Designing a nanobody against a Streptococcus enterocin A immunity protein

How can a binder cover small nonpolar patches when charged and polar side chains crowd around them? That is the problem on this helical face of the enterocin A immunity protein, where shedding water from a polar group is costly unless a new partner takes its place.

Target sequence: MSALKWFSGGKNRKKEAVRILDLLIASHAQGYNQSQHFIKVLHQYQDELQSNGTSVPLIISRINVELASVLKEGKITVTPQESDYLKQLRAVSNIRYGY

Starting nanobody: EVQLLESGGGLVQAGDSLRLSCAASGRTSLLRAMGWFRQAPGKEREFVAAIRLGDGSTYYADSVKGRFTISRDNAKNTVYLQMNSLKPEDTAIYYCAAAEPRDLGLFTDPSLIAYWGQGTQVTVSS

The two are predicted to dock like this:
């Protein structure tokens, strides 16, 4: 019952990005070669998204660029599921504007 | 790594109270939520209560609302479960749980929990 609430929304770009980041964190925290740096970065992005400052689409777009650098420079290994979550997060940043 | 150590379990009579404690140690700075699950004989591990460490907001399973209270001592990295008006159906092994995701909704799914304690037995006789 309560799980259905988690999949009903597309109303709020911020909520979707925060939800995806939570799933990434949950999956990575259980992983064999978890990176505390990666988890810390993901938490920092959630904090930024929850603030009432900058435009959410611009924040998400920057987050996606920064995550690519974090993974490469930290040599962080992600699972196929985590790769899919990252793909979903990129899709949020590609949301059509002006409709 | 994070280690979780439960205490406070025991044998009590129906209607009694118990307080469980869970102390977290190790790399605790990234934890965002802590809480409790329980497992009765022959049943699946089920969610009991959770607390968000940042703002103290709480979430309870319907079966324990009004009887159980979760709280946290930030200075000690410890959470407590005050269990009042205990019933025989509360008999279970109680497990402390900790997670890095901030959403308490995810805390209700045991497959998304990052860290578990070893459990403490609570037995409520009628």
């Amino acid at each position: 019952m309560s799980a259905l609430k988690w999949f009903s929304g597309g109303k709020n770009r911020k909520k979707e990005a925060v939800r995806i980041l939570d799933l990434l964190i949950a999956s990575h925290a259980q992983g064999y070669n978890q990176s505390q740096h990666f988890i810390k970065v993901l938490h920092q992005y959630q904090d930024e998204l929850q603030s009432n400052g900058t435009s959410v689409p611009l924040i998400i777009s920057r987050i996606n660029v920064e995550l690519a650098s974090v993974l490469k420079e930290g040599k962080i290994t992600v699972t196929p599921q985590e790769s899919d979550y990252l793909k979903q997060l990129r899709a949020v940043s590609n949301i059509r504007y002006g409709y | 790594e994070v280690q979780l150590l439960e205490s406070g379990g025991g044998l009590v009579q129906a209607g009694d109270s118990l307080r469980l404690s869970c102390a977290a140690s190790g790399r605790t700075s990234l934890l965002r939520a802590m809480g409790w699950f329980r497992q009765a004989p022959g049943k699946e591990r089920e969610f009991v209560a959770a607390i968000r460490l940042g703002d103290g907001s709480t979430y309870y399973a319907d079966s324990v609302k009004g009887r159980f209270t979760i709280s946290r001592d930030n200075a000690k990295n410890t959470v407590y479960l005050q269990m009042n008006s205990l019933k025989p159906e509360d008999t279970a092994i109680y497990y402390c749980a900790a997670a890095e995701p901030r959403d308490l909704g995810l805390f209700t799914d045991p497959s998304l929990i990052a860290y578990w304690g070893q459990g403490t037995q609570v037995t409520v006789s009628s």

Structures and effects on binding are all computational calls, based on how a predictive model judges the interface, and none is measured. Residues are numbered sequentially along each chain, not by an antibody scheme. Every change is made in the nanobody, on the running best, which at first is the starting design.

What does Arg27Glu + Arg102Lys + Leu106Lys do? Arg27 in CDR1 rests on target Gln36. In CDR3, Arg102 binds target Asp22 through a backbone hydrogen bond and Asp47 through a salt bridge, while Leu106 lies against Asp22 and Leu23.

Result: The design is far less likely to bind, by the model, and has no reliable pose. Putting a charge beside target Leu23 is one possible cost.

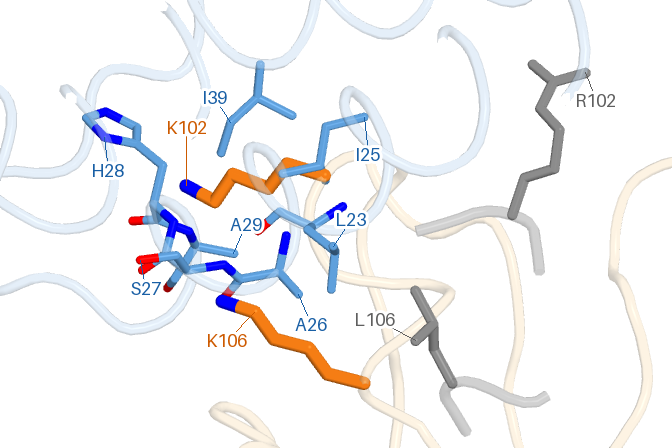
Arg102Lys and Leu106Lys are overlaid on the earlier pose near target Leu23, Ile25 and Ala26, with old side chains gray, new ones orange and target residues blue. Only one of the repeated predictions is pictured each time, with dashes for its possible hydrogen bonds; the discussion ignores those that don't recur across predictions.

What about Leu106Gly + Leu112Glu? Leu112, also in CDR3, covers target Ala26 and makes a backbone hydrogen bond to Gln30.

Result: Predicted binding becomes much less likely, with no settled placement. Removing both leucines probably leaves target Leu23 and Ala26 without nonpolar cover.

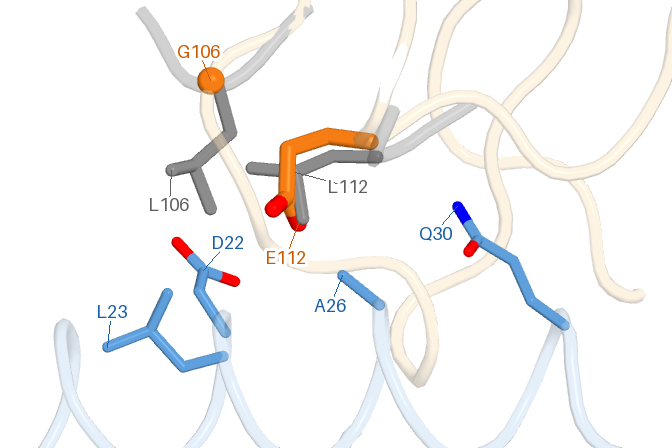
Leu106Gly and Leu112Glu are overlaid on the earlier pose by target Leu23, Ala26 and Gln30.

How does Leu106Phe + Ser111Gly fare? Ser111 in CDR3 has a backbone hydrogen bond to target Gln30.

Result: The model finds binding far less likely and cannot place the nanobody with confidence. Phenylalanine stays nonpolar, so its shape, or glycine's flexibility, may be responsible.

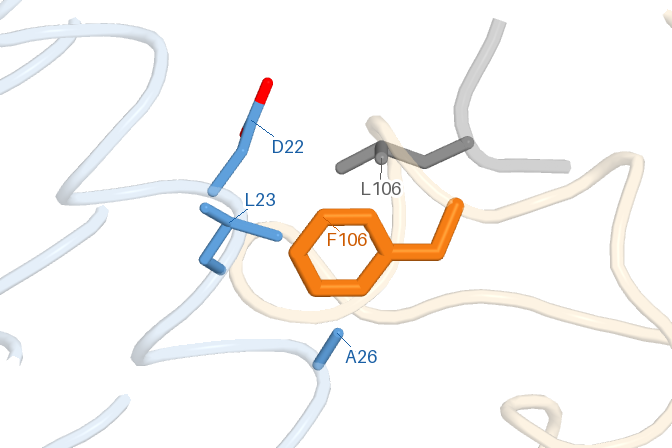
Leu106Phe is overlaid on the earlier pose by target Asp22, Leu23 and Ala26.

What follows from Arg32Asn + Leu106Arg? Arg32 in CDR1 leans on target His43.

Result: The computed chance of binding drops steeply. Arginine could in principle pair with target Asp22, but no dependable pose supports that.

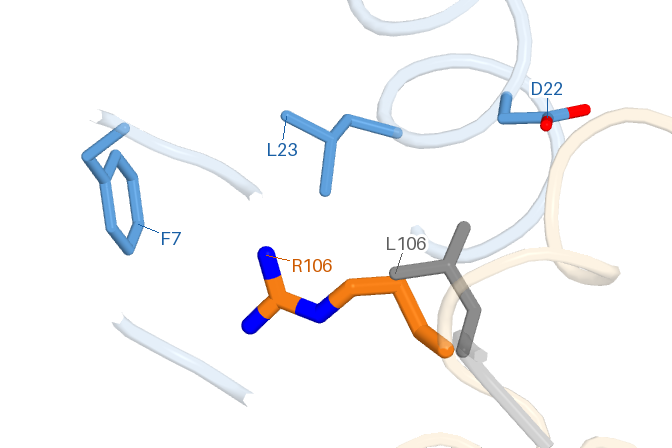
Leu106Arg is overlaid on the earlier pose by target Phe7, Asp22 and Leu23.

And Glu100Asp + Ser111Phe + Leu112Asn? Glu100 in CDR3 touches target Ala29 and Ile39, with a backbone hydrogen bond to His43; the other two sit by Gln30.

Result: By the model, binding is far less likely, and the pose is uncertain. Aspartate and asparagine may offer too little nonpolar surface here.

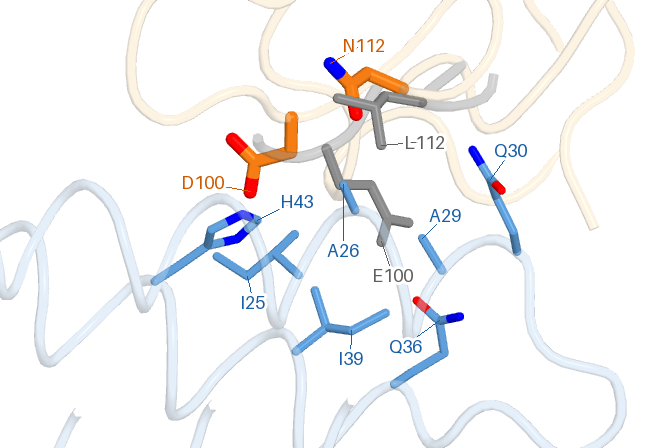
Glu100Asp and Leu112Asn are overlaid on the earlier pose near target Ala26, Ala29 and Ile39.

What happens with Leu106Tyr + Leu112Ser, replacing the leucines over target Leu23 and Ala26?

Result: This design is much less likely to bind in the prediction, with no trustworthy pose. A broad ring and a small hydroxyl side chain may fit the helix poorly.

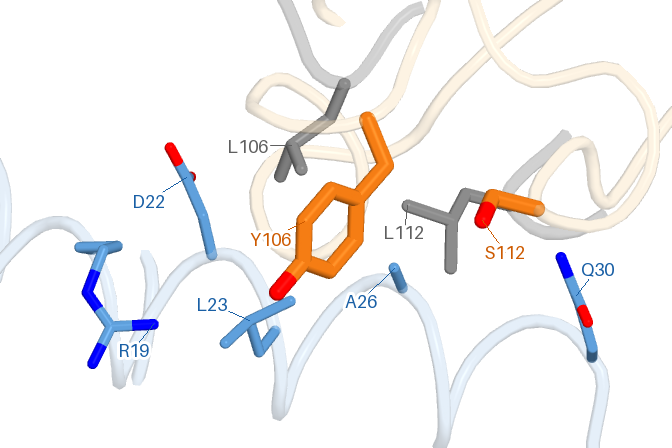
Leu106Tyr and Leu112Ser are overlaid on the earlier pose near target Asp22, Leu23 and Ala26.

Where does Leu30Gly + Leu106Arg + Ala114Arg lead? Leu30 in CDR1 contacts target Gln36, Ile39 and Lys40, while Ala114 in CDR3 only grazes Ala29 and Gln30.

Result: Binding is predicted to be far less likely, and no clear pose emerges. Lost leucine packing in both loops is a plausible cause. The starting design remains the running best.

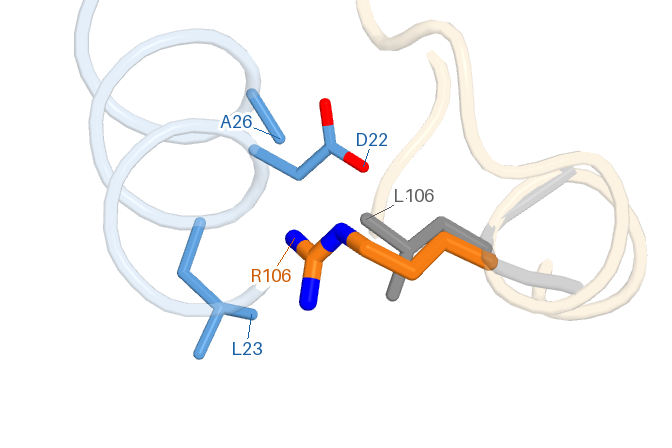
Leu106Arg is overlaid on the earlier pose by target Asp22, Leu23 and Ala26.

What does Glu100Tyr + Gly105Glu bring? Glu100 lies on target Ala29 and Ile39, whereas Gly105 in CDR3 has no lasting contact.

Result: The design is more likely to bind, by the model, and becomes the running best. Tyr100 keeps the same partners, and Glu105 finds none. Nanobody Asp103 gains a salt bridge to target Arg19, while the Arg102 bridge to Asp47 and the Ile113 backbone bond to Gln30 disappear. A ring plausibly suits the nonpolar patch better than a carboxylate, though neither change is tested alone.

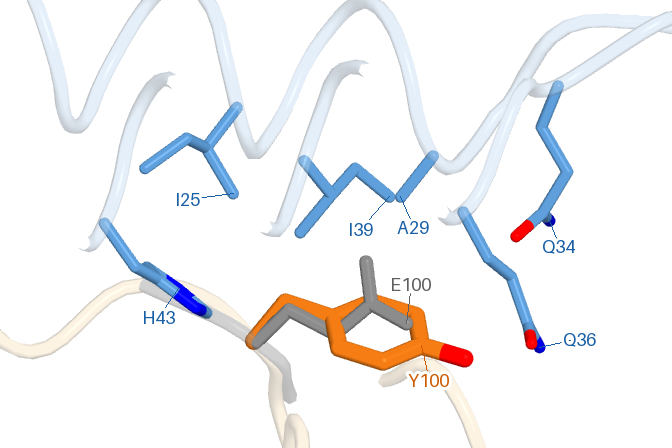
Glu100Tyr is shown among target Ile25, Ala29, Ile39 and His43.

What comes of Arg32Asn + Pro101Lys? Arg32 now also hydrogen-bonds to target His43, and Pro101 in CDR3 nestles against Asp22, Ile25 and Ala26.

Result: The modelled likelihood of binding falls sharply, leaving no credible pose. Lysine may be too long and polar for proline's place.

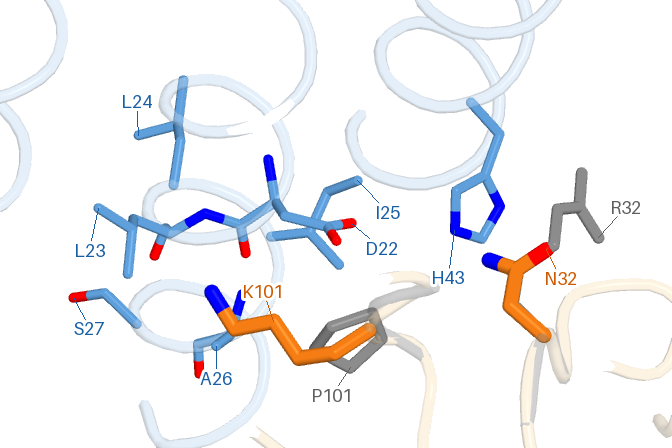
Pro101Lys and Arg32Asn are overlaid on the earlier pose near target Asp22, Ile25, Ala26 and His43.

How about Tyr100Asp + Asp103Glu? Tyr100 covers target Ala29 and Ile39. Asp103 in CDR3 pairs with target Arg19 and makes a backbone hydrogen bond to Asp22, despite their like charges.

Result: The model rates binding far less likely, without a firm pose. Trading the ring for a short acid probably sacrifices packing.

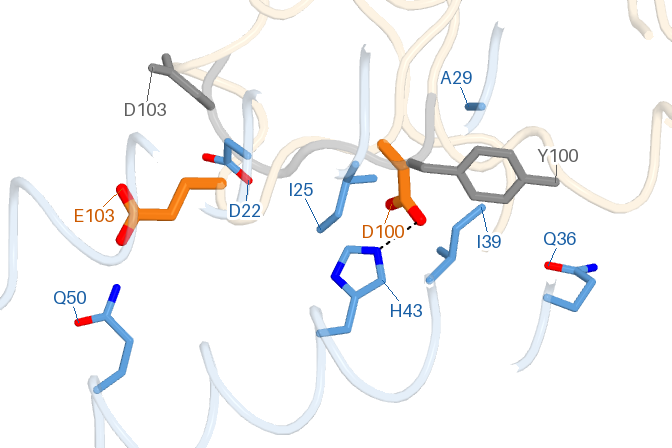
Tyr100Asp and Asp103Glu are shown with target Asp22, Ile25, Ala29 and Ile39.

What is the effect of Arg32Asn + Tyr115Met? Arg32 rests on and bonds to target His43, and Tyr115 in CDR3 brushes Gln36.

Result: It is less likely to bind, according to the model. Asn32 keeps the hydrogen bond but loses the packing, and Met115 makes no lasting contact. Nanobody Arg102 regains target Asp47, but Leu30 leaves Gln36 and Asp103 loses Arg19. Arginine's length may matter at position 32.

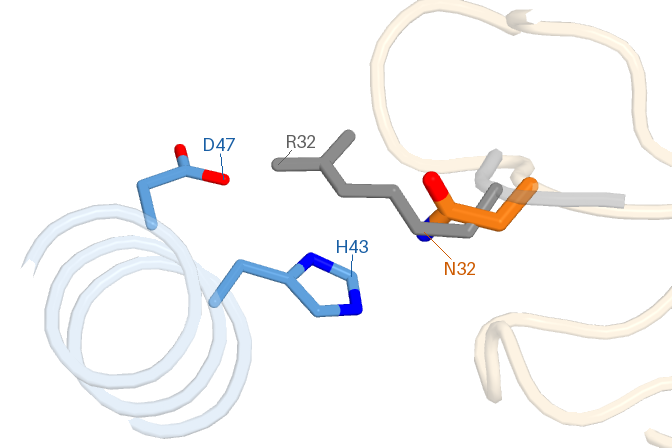
Arg32Asn is shown beside target His43 and Asp47.

What of Ser29Asp + Ala33Ile + Ser57Asn? The first two are in CDR1 and the third in CDR2, and none steadily touches the target.

Result: Binding becomes more likely in the model, making this the running best. The new residues make no steady contacts either. Nanobody Arg32 swaps its hydrogen bond to target His43 for a salt bridge to Asp47, and Ile113 regains Gln30. Direct contacts do not explain the gain, which may reflect loop positioning.

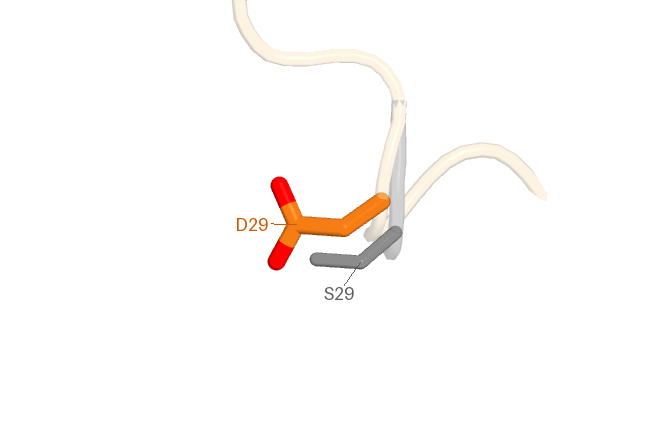
Ser29Asp is shown, with no target residue close enough to draw.

What does Leu30Glu + Pro101Val do? Leu30 lies along target Gln36, Ile39 and Lys40, and Pro101 against Asp22, Ile25 and Ala26.

Result: The model judges binding more likely, and both changes join the running best. Glu30 still contacts target Ile39 and Lys40 and adds a hydrogen bond to His43. Val101 keeps Asp22 and Ala26, while Tyr100 takes over Ile25. Arg32 returns from Asp47 to bond with His43. The added bonding and repacking may both contribute.

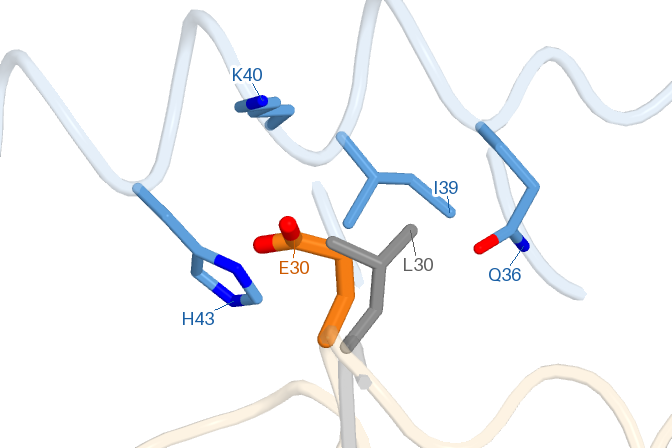
Leu30Glu is shown with target Gln36, Ile39, Lys40 and His43.

How does Glu30His + Tyr100Leu turn out? Glu30 meets target Ile39, Lys40 and His43. Tyr100 now spans Ile25, Ala29, Ile39 and His43 and hydrogen-bonds to Gln36.

Result: By the model, this design is less likely to bind. His30 only skims target His43. Leu100 retains Ile25, Ile39 and the backbone bond to His43, but it lacks tyrosine's breadth and hydroxyl, which may account for part of the loss.

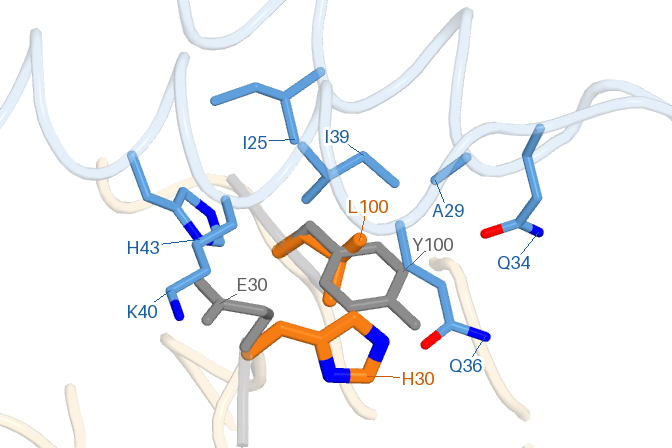
Tyr100Leu and Glu30His are shown near target Ile25, Ile39, Lys40 and His43.

And Tyr100Arg + Asp103Glu + Ser111Gly? Besides the ring, this replaces residues with backbone bonds to target Asp22 and Gln30, respectively.

Result: Predicted binding is far less likely. Those bonds survive, and Glu103 reaches target Val18. But Arg100 misses Ile39 and Gln36, and nanobody Arg27 and Glu30 lose their packing, suggesting that CDR1 is dislodged.

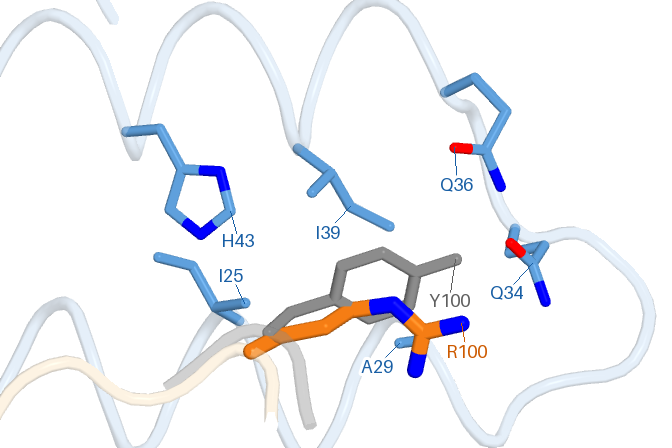
Tyr100Arg is shown among target Ile25, Ala29, Gln36 and Ile39.

What happens with Val101Phe + Arg102Gln + Leu106Gln? All three contact target Asp22; Val101 also touches Ala26, Arg102 lies along Val18, Gln46 and Gln50, and Leu106 covers Leu23.

Result: The computed prospect of binding is much poorer, with no convincing pose. Crowding at 101 or lost packing at the other two could explain it.

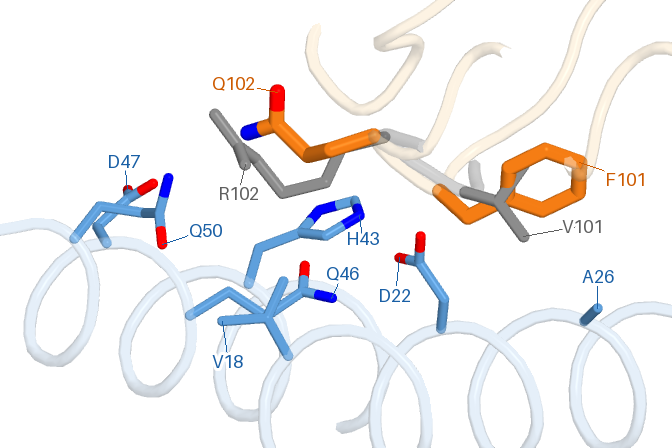
Arg102Gln and Val101Phe are overlaid on the earlier pose near target Val18, Asp22, Ala26 and Gln46.

What about Tyr100Met + Val101Glu + Tyr115Asn? The first two cover the target patch around Ile25, Ala26 and Ile39, and Tyr115 just reaches Gln34.

Result: Binding is far less likely, the model predicts. Met100 packs only against target Ile39, and Asn115 has no steady partner. Glu101 sits against Asp22, where like charges may repel. Nanobody Arg102 loses Gln46 and Gln50, and Leu112 leaves Ala26.

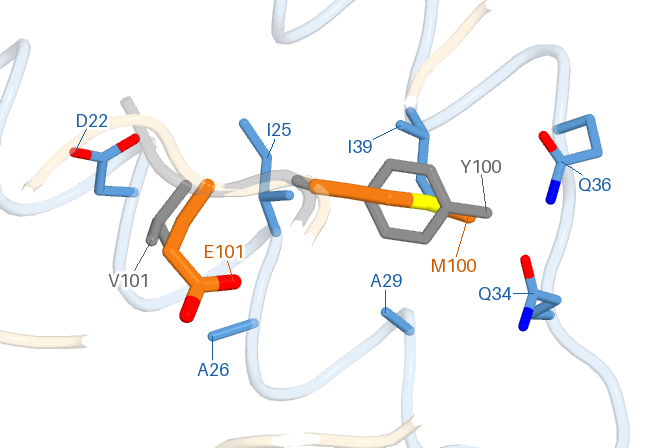
Tyr100Met and Val101Glu are shown with target Asp22, Ala26 and Ile39.

How does Asp29Ser + Tyr100Asp + Val101Leu fare? Asp29 has no steady contact, Tyr100 reaches from target Ile25 to His43, and Val101 touches Asp22 and Ala26.

Result: The modelled chance of binding goes down. Asp100 keeps only target Ile25 and a hydrogen bond to His43, and Leu101 loses Ala26. Nanobody Arg32 gains bonds to Asp22 and Gln46, and Asp103 touches Arg19, but Arg27 and Glu30 lose their packing. The new polar bonds apparently cannot compensate.

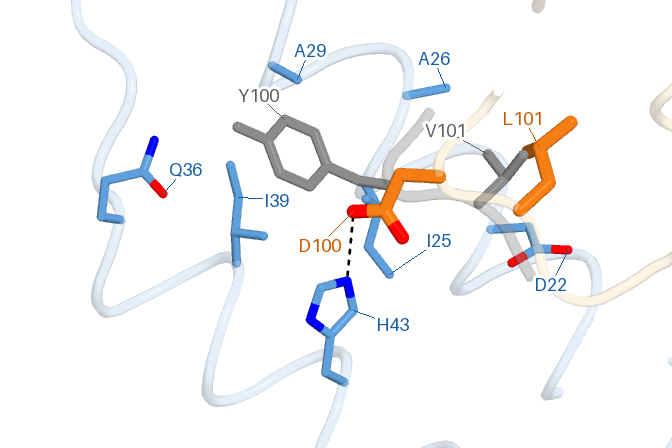
Tyr100Asp and Val101Leu are shown near target Asp22, Ile25, Ala26 and His43.

What does Tyr100Asn + Leu112Asn do to the cover over target Ile25, Ala29 and Ile39, and over Ala26?

Result: The design is less likely to bind, by the model. Asn112 still touches target Ala26, but Asn100 holds only Ile39 and the backbone bond to His43. Reduced nonpolar coverage is the likely reason.

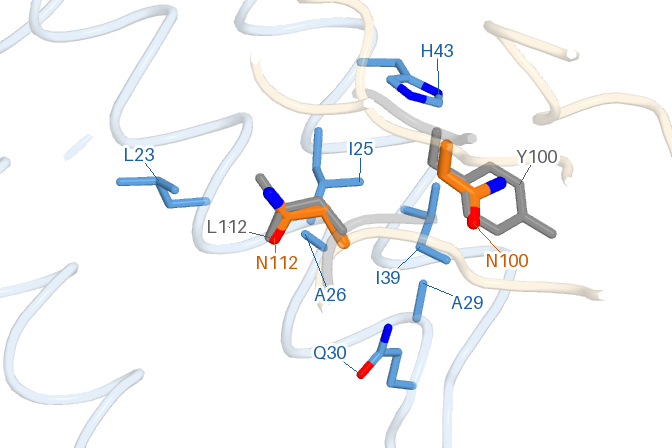
Tyr100Asn and Leu112Asn are shown near target Ile25, Ala26, Ile39 and His43.

The overall best carries Ser29Asp + Leu30Glu + Ala33Ile + Ser57Asn + Glu100Tyr + Pro101Val + Gly105Glu. The model is confident of its interface and finds it far more likely to bind than the start.

Final nanobody: EVQLLESGGGLVQAGDSLRLSCAASGRTDELRIMGWFRQAPGKEREFVAAIRLGDGNTYYADSVKGRFTISRDNAKNTVYLQMNSLKPEDTAIYYCAAAYVRDLELFTDPSLIAYWGQGTQVTVSS

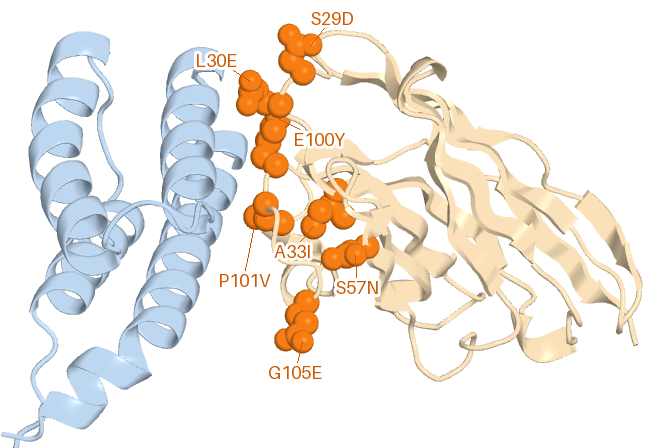
The final complex has the target in pale blue, the nanobody in pale orange and the changed side chains as orange spheres.

For this target, the predictions favor a broad aromatic at nanobody position 100, where tyrosine covers target Ile25, Ala29, Ile39 and His43 and bonds to Gln36. They favor compact valine at 101 over Asp22 and Ala26, and leucines at 106 and 112 over Leu23 and Ala26. Around this core, nanobody Glu30 and Arg32 bond to target His43, Arg27 rests on Gln36, and Arg102 stretches along Val18, Gln46 and Gln50. Backbone bonds link positions 102 and 103 to target Asp22, and 111 to Gln30.

The predictions disfavor designs that replace Tyr100, Leu106 or Leu112, shorten Arg32, or put charge or bulk at 101. Because the changes always come in groups, these preferences are inferred from patterns and are not isolated effects.